The site on this bacterial toxin, a member of the type II toxin-antitoxin RelE/ParE family, posed a mixed chemical problem. Its helices presented greasy side chains among acids and arginines, so an antibody had to cover nonpolar surface while accommodating the charges around it.

The target: MTIALSPQARQDLRQLYQQIAQDDPEAADRVLARTVEVIGMLASGGVEGREVHLADGRQVRTWPVPPYRIYYRKTAEVFQVVRVYHQARRSIER

The starting antibody Fv: VH: EVQLVESGGGLVQPGGSLRLSCAASGFTYRGLIVHWVRQSPGKGLEWVARIAPDIDYTRYADSVKGRFTISADTSKNTAYLQMNSLRAEDTAIYYCSRRFYIGKVKTTYWGQGTLVTVSS VL: DIQMTQSPILLSASVGDRVTITCRASQDISNSLAWYQQRTNGSPRLLIYSGSTLQSGVPSRFSGSRSGTDFTLTISSLQPEDEADYYCQQRKSLPSTFGAGTKVEIK

Structure prediction before any mutation:
Amino acid sequence: MTIALSPQARQDLRQLYQQIAQDDPEAADRVLARTVEVIGMLASGGVEGREVHLADGRQVRTWPVPPYRIYYRKTAEVFQVVRVYHQARRSIER
Amino acid sequence: EVQLVESGGGLVQPGGSLRLSCAASGFTYRGLIVHWVRQSPGKGLEWVARIAPDIDYTRYADSVKGRFTISADTSKNTAYLQMNSLRAEDTAIYYCSRRFYIGKVKTTYWGQGTLVTVSS
Amino acid sequence: DIQMTQSPILLSASVGDRVTITCRASQDISNSLAWYQQRTNGSPRLLIYSGSTLQSGVPSRFSGSRSGTDFTLTISSLQPEDEADYYCQQRKSLPSTFGAGTKVEIK
């Protein structure tokens, strides 16, 4: 199973990390660590996020990592994070 | 058991280059944040650089910005410090330090260090 | 940059003594402070993080406390193996900075 971040998801996560890190680098590190932990859990296949449709029509699964959510899809070979979106901002779900 | 091993230190003339490596073993998942810290008799402990490999987010101390580059190969669980345009004041023991968060458990590991000597 | 002022530079004490080491930050760092022990020819070992949280595997005679920007490492009963250099590190902002160190010697 290959774990990948889409270009947009990498950018989303970098922006989130940077926003937190300018005030509290250790808090940013903890959020990143939690995100990686959740990705590993979901990729292992014991638990699945709820299915949702993004505003652009793509069907993905989602899982909370407060203060944000990850949006992902999973095949037999690939686990891909599609977006990382802050819960306090306008929703990207339909 | 977690182990961090630095390598690549040595004697080099001013203006020269070295590449340090930090290999990690015994982890159940990839290291998330890697720091390089150096220690010298004159300046004590001094943070040098950090990387968050998964998002390629790097930061450097002003004293090394433009001369040093931190990078990581997550598939090999290894981080690197490319040191160019070395100066006498860069002489130090260089440590790799990694922070991990496994559930509720926080942990910080340091390697044994690798000596870099910059001298004519 | 946040400057960390550590004192004393040298501390000589007997086995069983209570030992305190202080670090003062040049500005507020909340609880973002770590304490390290470094024995001769060794690498730094984390003792305390977040100002007062004891790292797993560290003896309970070590403790940390905070009053404003002043942080204290305490060894309640000094043991021979505690002879080492001790450093504080602020982790609030980059560049992360260290105190100059305290050498603890056994009389």

Residues are numbered sequentially along each chain, without an antibody numbering scheme. All structures and binding changes were computed, and none was measured. Each design was built on, and compared with, the best one so far, called the baseline.

## Design 1

The first mutations were heavy-chain R99Y + Y101N, both in CDR-H3. R99 had grazed target E26 and D29, while Y101 had rested on target D29, R30 and A33. Here predicted binding held about steady, and the baseline stayed. Y99 packed against target A33, and N101 hydrogen-bonded to that residue's backbone, perhaps making up for the lost ring.

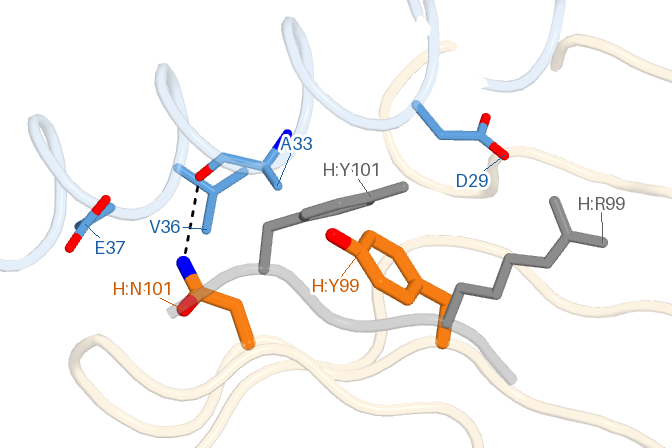
Heavy-chain R99Y + Y101N near target D29, A33, V36 and E37, with the old binder laid onto the new pose, old side chains gray, new ones orange and target residues blue. Throughout, dashed lines are the polar contacts of just the one model drawn; the text goes by what most predictions agree on, which may be fewer bonds.

## Design 2

Heavy-chain R50H + Y57W altered CDR-H2. R50 had hydrogen-bonded to target Y17 and formed a salt bridge with target D29, and Y57 had lain against target Y17 and Q18. The pair sharply impaired predicted binding and was dropped. No reliable pose emerged. A shorter, mostly neutral histidine would struggle to replace the salt bridge, though tryptophan's bulk could also have mattered.

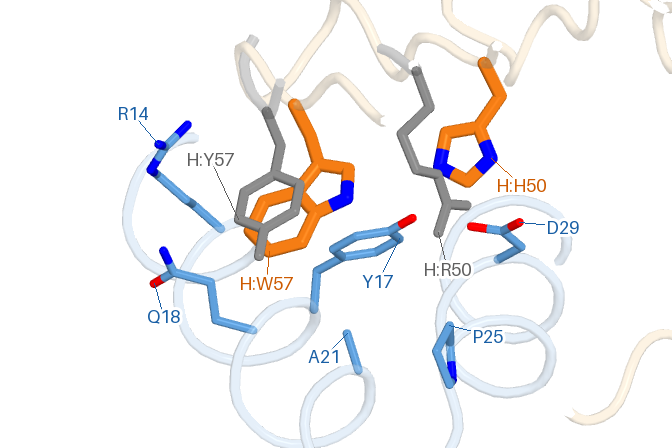
Heavy-chain R50H + Y57W near target Y17, Q18 and D29.

## Design 3

Heavy-chain R50P came with light-chain K92Y, replacing target D29's salt-bridge partner and a lysine that skimmed target D23, D24 and P25. Predicted affinity fell far below the baseline's, and both were discarded. The pose was again uncertain. Two poor designs now shared the loss of R50, suggesting that its charge mattered, although proline could also have distorted the strand.

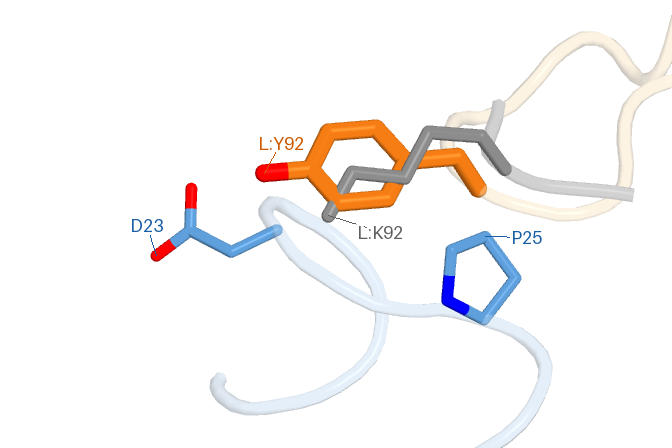
Light-chain K92Y beside target D23 and P25.

## Design 4

In heavy-chain D54Q + R99Y, the aspartate had made a backbone hydrogen bond with target R10, and the arginine had only brushed target E26 and D29. With these mutations, the target was expected to be held more tightly, and this became the baseline. Q54 kept the backbone bond, and Y99 made only glancing contact with target D29. Neither contact accounted for the gain.

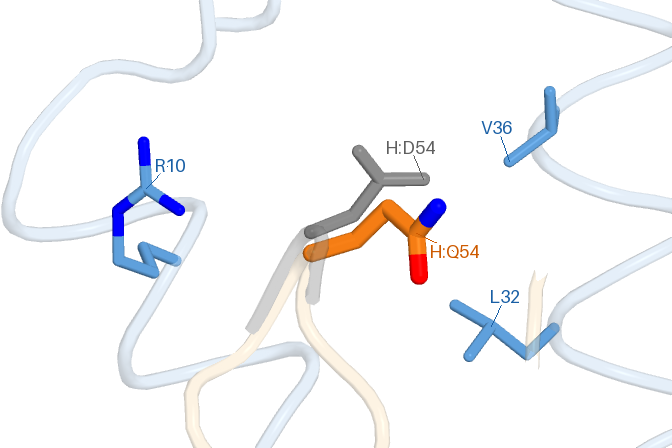
Heavy-chain D54Q with target R10, L32 and V36.

## Design 5

Heavy-chain Y57D + Y101R exchanged two rings for charges. Y57 had covered target Y17 and Q18, and Y101 had covered target R30 and A33. Here predicted binding dropped steeply, so the baseline stood. The complex could not be placed with confidence. Aspartate probably covered Y17 poorly, and arginine may have been repelled by target R30.

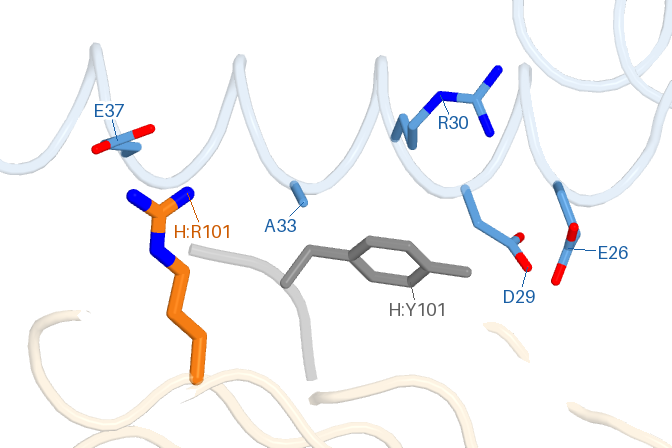
Heavy-chain Y101R, laid onto the earlier pose, near target D29, R30 and A33.

## Design 6

Next came heavy-chain G31A + I55L. G31, in CDR-H1, had no lasting contact, whereas I55 sat against target L13, R14 and Y17, with a backbone hydrogen bond to R14. The pair improved modelled binding and was carried forward.

L55 kept those contacts and also reached target L32, while A31 still had no steady partner. Heavy-chain A52 met target Y17, light-chain S32 hydrogen-bonded to target E26, and light-chain K92 formed a salt bridge with target D24. Better seating of the whole interface may have helped, but neither mutation could be credited alone.

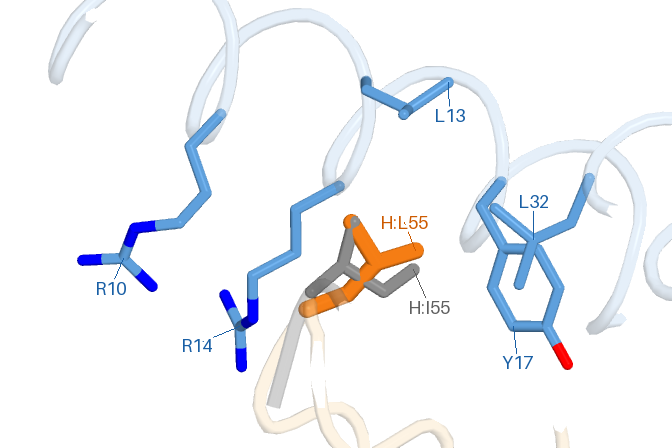
Heavy-chain I55L among target L13, R14, Y17 and L32.

## Design 7

Light-chain P95L changed a CDR-L3 proline with no persistent target contact. Predicted affinity rose above the baseline's, and the mutation was kept. L95 made no steady contact either, but light-chain L94 settled on target A21 and heavy-chain L32 on target D29. The new contacts of heavy-chain A52 and light-chain K92 lapsed. The benefit was presumably indirect, with the loop repositioning once the proline was gone.

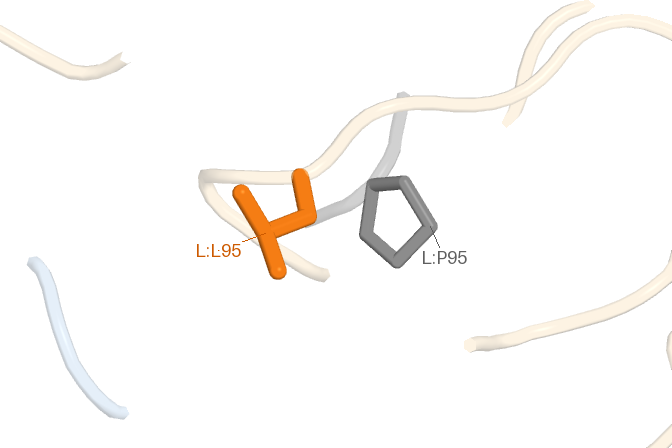
Light-chain P95L, with no target residue close enough to draw.

## Design 8

Heavy-chain L55I + I102S replaced the leucine lying on target L13, R14, Y17 and L32, and an isoleucine without a steady partner. The target was expected to be held about equally tightly, so neither was adopted. I55 gave up target L32, S102 just reached target E37, and heavy-chain L32 and Y99 lost packing on target D29. Either branched hydrocarbon seemed acceptable at 55.

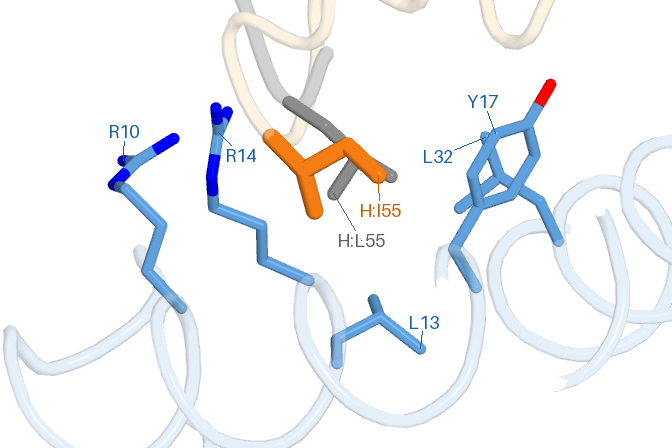
Heavy-chain L55I among target L13, R14, Y17 and L32.

## Design 9

Before heavy-chain L32F + D56L, the leucine had contacted target D29, L32 and A33, and the aspartate had grazed target R14. Here computed binding hardly moved, and the baseline remained. F32 had no stable contact, L56 still grazed R14, and heavy-chain Y101 left target A33. Heavy-chain Y29 picked up target I3 and V36, and heavy-chain A31 met target L32, so neighbours apparently compensated.

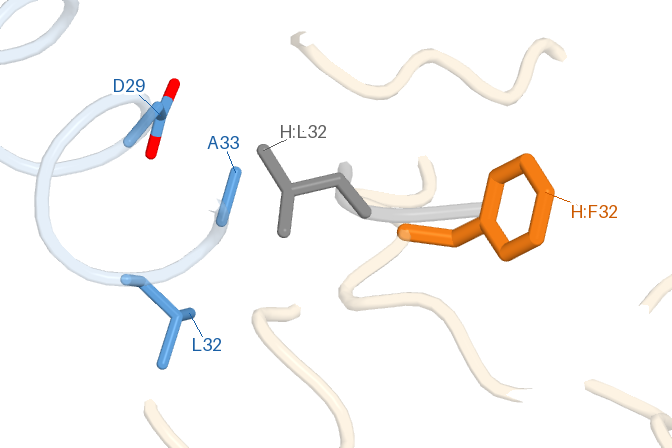
Heavy-chain L32F near target D29, L32 and A33.

## Design 10

Light-chain K92R replaced a lysine hydrogen-bonded to the backbone of target D23. It made little difference to predicted binding and was not retained. Arginine kept that bond and added packing and a salt bridge with D23. At this edge of the site, the ion pair may have barely repaid the cost of displacing water.

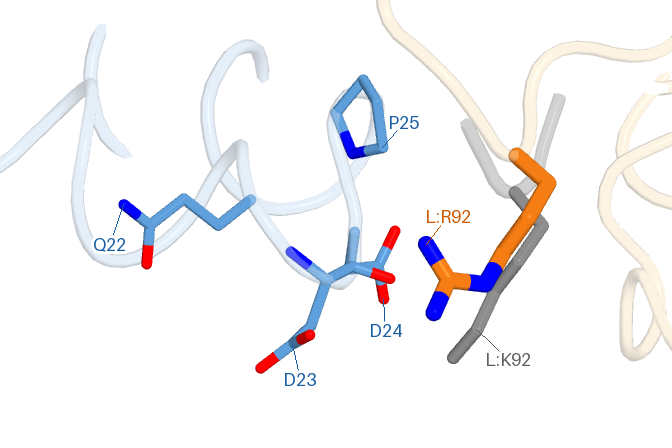
Light-chain K92R beside target Q22, D23, D24 and P25.

## Design 11

Light-chain S32G removed a CDR-L1 side chain that by now only skimmed target D24 and E26. Predicted affinity stood about level with the baseline's, and serine stayed. Glycine had no steady contact. Heavy-chain L32 lost its packing while heavy-chain A31 gained target V36, suggesting that CDR-H1 could sit in more than one comparable way.

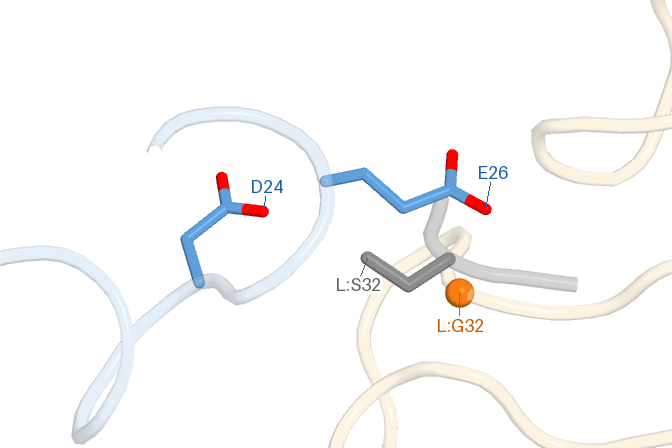
Light-chain S32G near target D24 and E26.

## Design 12

Heavy-chain L32R + L55M replaced two leucines, the first on target D29, L32 and A33, the second on target L13, R14, Y17 and L32. The target was expected to be held far more weakly, and the pair was rejected. M55 preserved its predecessor's contacts, R32 lay against target L32 and V36, and heavy-chain Y101 lost target A33. A charge on that greasy patch was the likelier problem, though methionine was never tested alone.

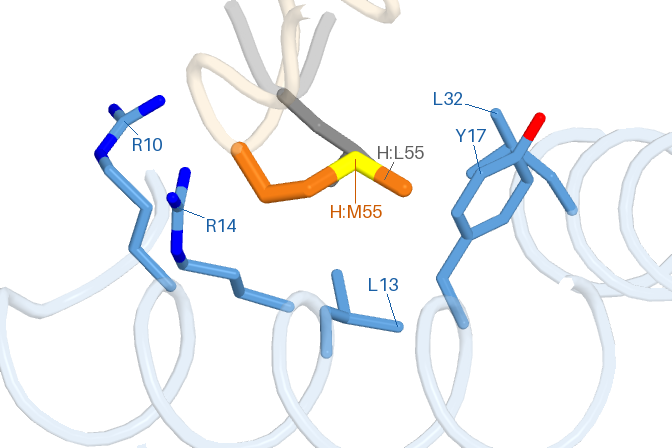
Heavy-chain L55M among target L13, R14, Y17 and L32.

## Design 13

Heavy-chain L55D, at that same well-packed leucine, was paired with light-chain S93R, at a serine that brushed target P25. Here predicted binding fell heavily, and neither was kept.

D55 retained target L13 and R14 but lost Y17 and L32, while R93 only skimmed target Q22 and P25. Heavy-chain L32 also lost its packing, although heavy-chain A31 and Q54 gained target A33 and V36, respectively. A carboxylate was probably costly to bury here, even beside target R14.

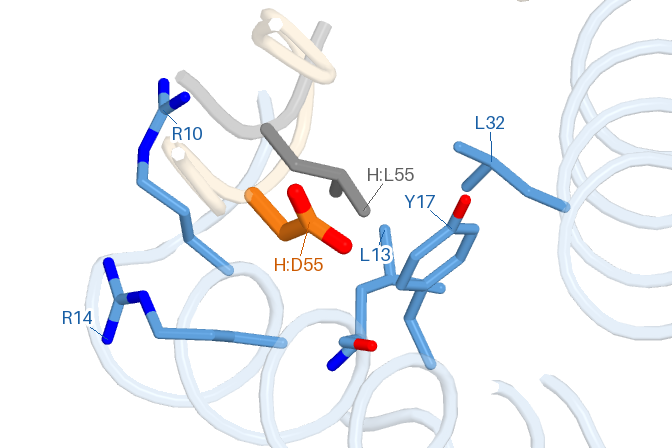
Heavy-chain L55D among target L13, R14, Y17 and L32.

## Design 14

Heavy-chain L55I + Y57F changed two residues that shared target Y17, with L55 also touching target L13, R14 and L32, and Y57 touching target Q18. The pair strengthened modelled binding and became the baseline. I55 again gave up target L32, and F57 packed as tyrosine had. Since L55I had brought no gain in design 8, shedding the hydroxyl may have helped, but the contacts did not show why.

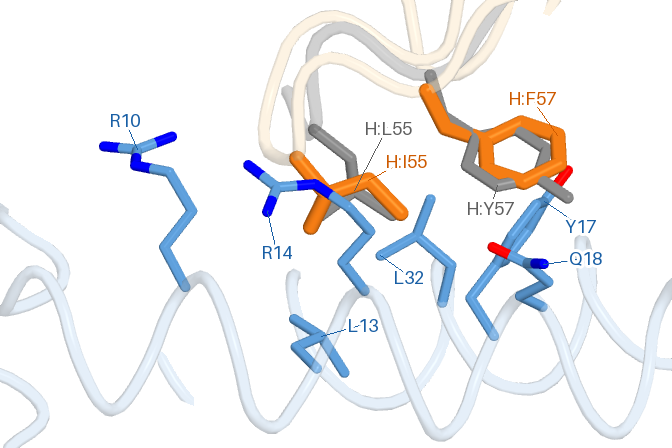
Heavy-chain L55I + Y57F against target L13, R14, Y17 and Q18.

## Design 15

Heavy-chain P53G + I102S came with light-chain G51A. P53 had grazed target R10, and the other two had no regular contact. Predicted affinity exceeded the baseline's, and all three were retained.

Only S102 engaged the target steadily, through a hydrogen bond to E37. Heavy-chain R30 also met target E37, and heavy-chain Y29 covered target I3 and V36 as heavy-chain L32 disengaged. I102S had brought no gain in design 8, so its companions may have helped the loops reach these positions.

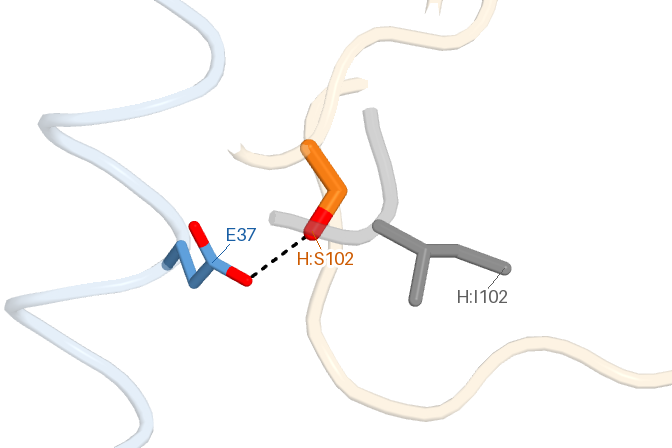
Heavy-chain I102S beside target E37, with the old binder laid onto the new pose.

## Design 16

In heavy-chain A52G + D56L + Y99F, A52 had regained its packing on target Y17, while D56 and Y99 had brushed target R14 and D29, respectively. The target was expected to be held much more weakly, so the baseline stayed.

None of the new residues made steady contact. Heavy-chain R30 and S102 both lost target E37, and light-chain L94 left target A21, although light-chain R91 gained a salt bridge with target D29. A second glycine beside heavy-chain G53 may have loosened CDR-H2, but the mutations were not separated.

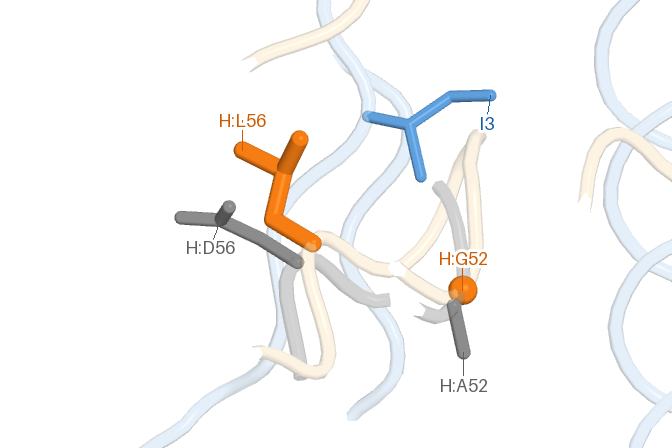
Heavy-chain A52G + D56L near target I3, with the old binder laid onto the new pose.

## What the predictions favored

Design 15 was the best overall, with a confidently modelled interface and far better predicted binding than the start. It carried heavy-chain G31A + P53G + D54Q + Y57F + R99Y + I102S and light-chain G51A + P95L.

Its sequence: VH: EVQLVESGGGLVQPGGSLRLSCAASGFTYRALIVHWVRQSPGKGLEWVARIAGQIDFTRYADSVKGRFTISADTSKNTAYLQMNSLRAEDTAIYYCSRYFYSGKVKTTYWGQGTLVTVSS VL: DIQMTQSPILLSASVGDRVTITCRASQDISNSLAWYQQRTNGSPRLLIYSASTLQSGVPSRFSGSRSGTDFTLTISSLQPEDEADYYCQQRKSLLSTFGAGTKVEIK

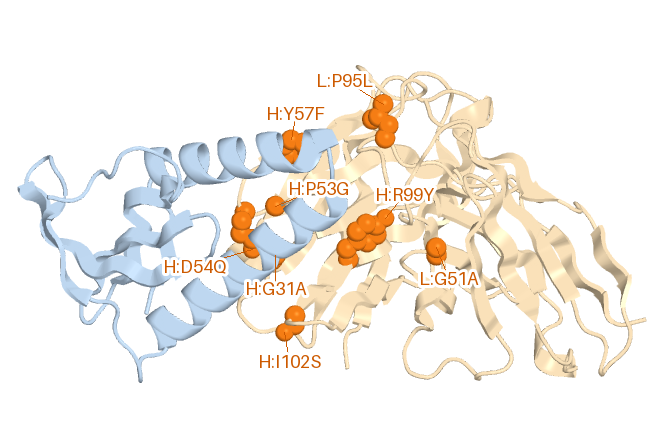
The final complex, with the target pale blue, the binder pale orange and side chains that differ from the start as orange spheres.

The predictions favored nonpolar cover for the target's greasy surface. That meant isoleucine or leucine at heavy-chain 55 against target L13, R14 and Y17, with an aromatic ring at heavy-chain 57 on target Y17 and Q18. Heavy-chain Y29, A31, I33 and Y101 covered the surface around target I3, L32, A33 and V36, and light-chain L94 rested on target A21 and P25.

The target's acids were met by complementary partners: D29 by heavy-chain R50, E26 by light-chain R91 and heavy-chain K106, and E37 by heavy-chain R30 and S102. An extra salt bridge to target D23 added little, whereas leucine at light-chain 95 helped without steady contact.

The predictions argued against replacing heavy-chain R50, putting charges at heavy-chain 32, 55, 57 or 101, enlarging heavy-chain 57 to tryptophan, or placing glycines at both heavy-chain 52 and 53. Each of these cautions rested on designs with several mutations, so none was established in isolation.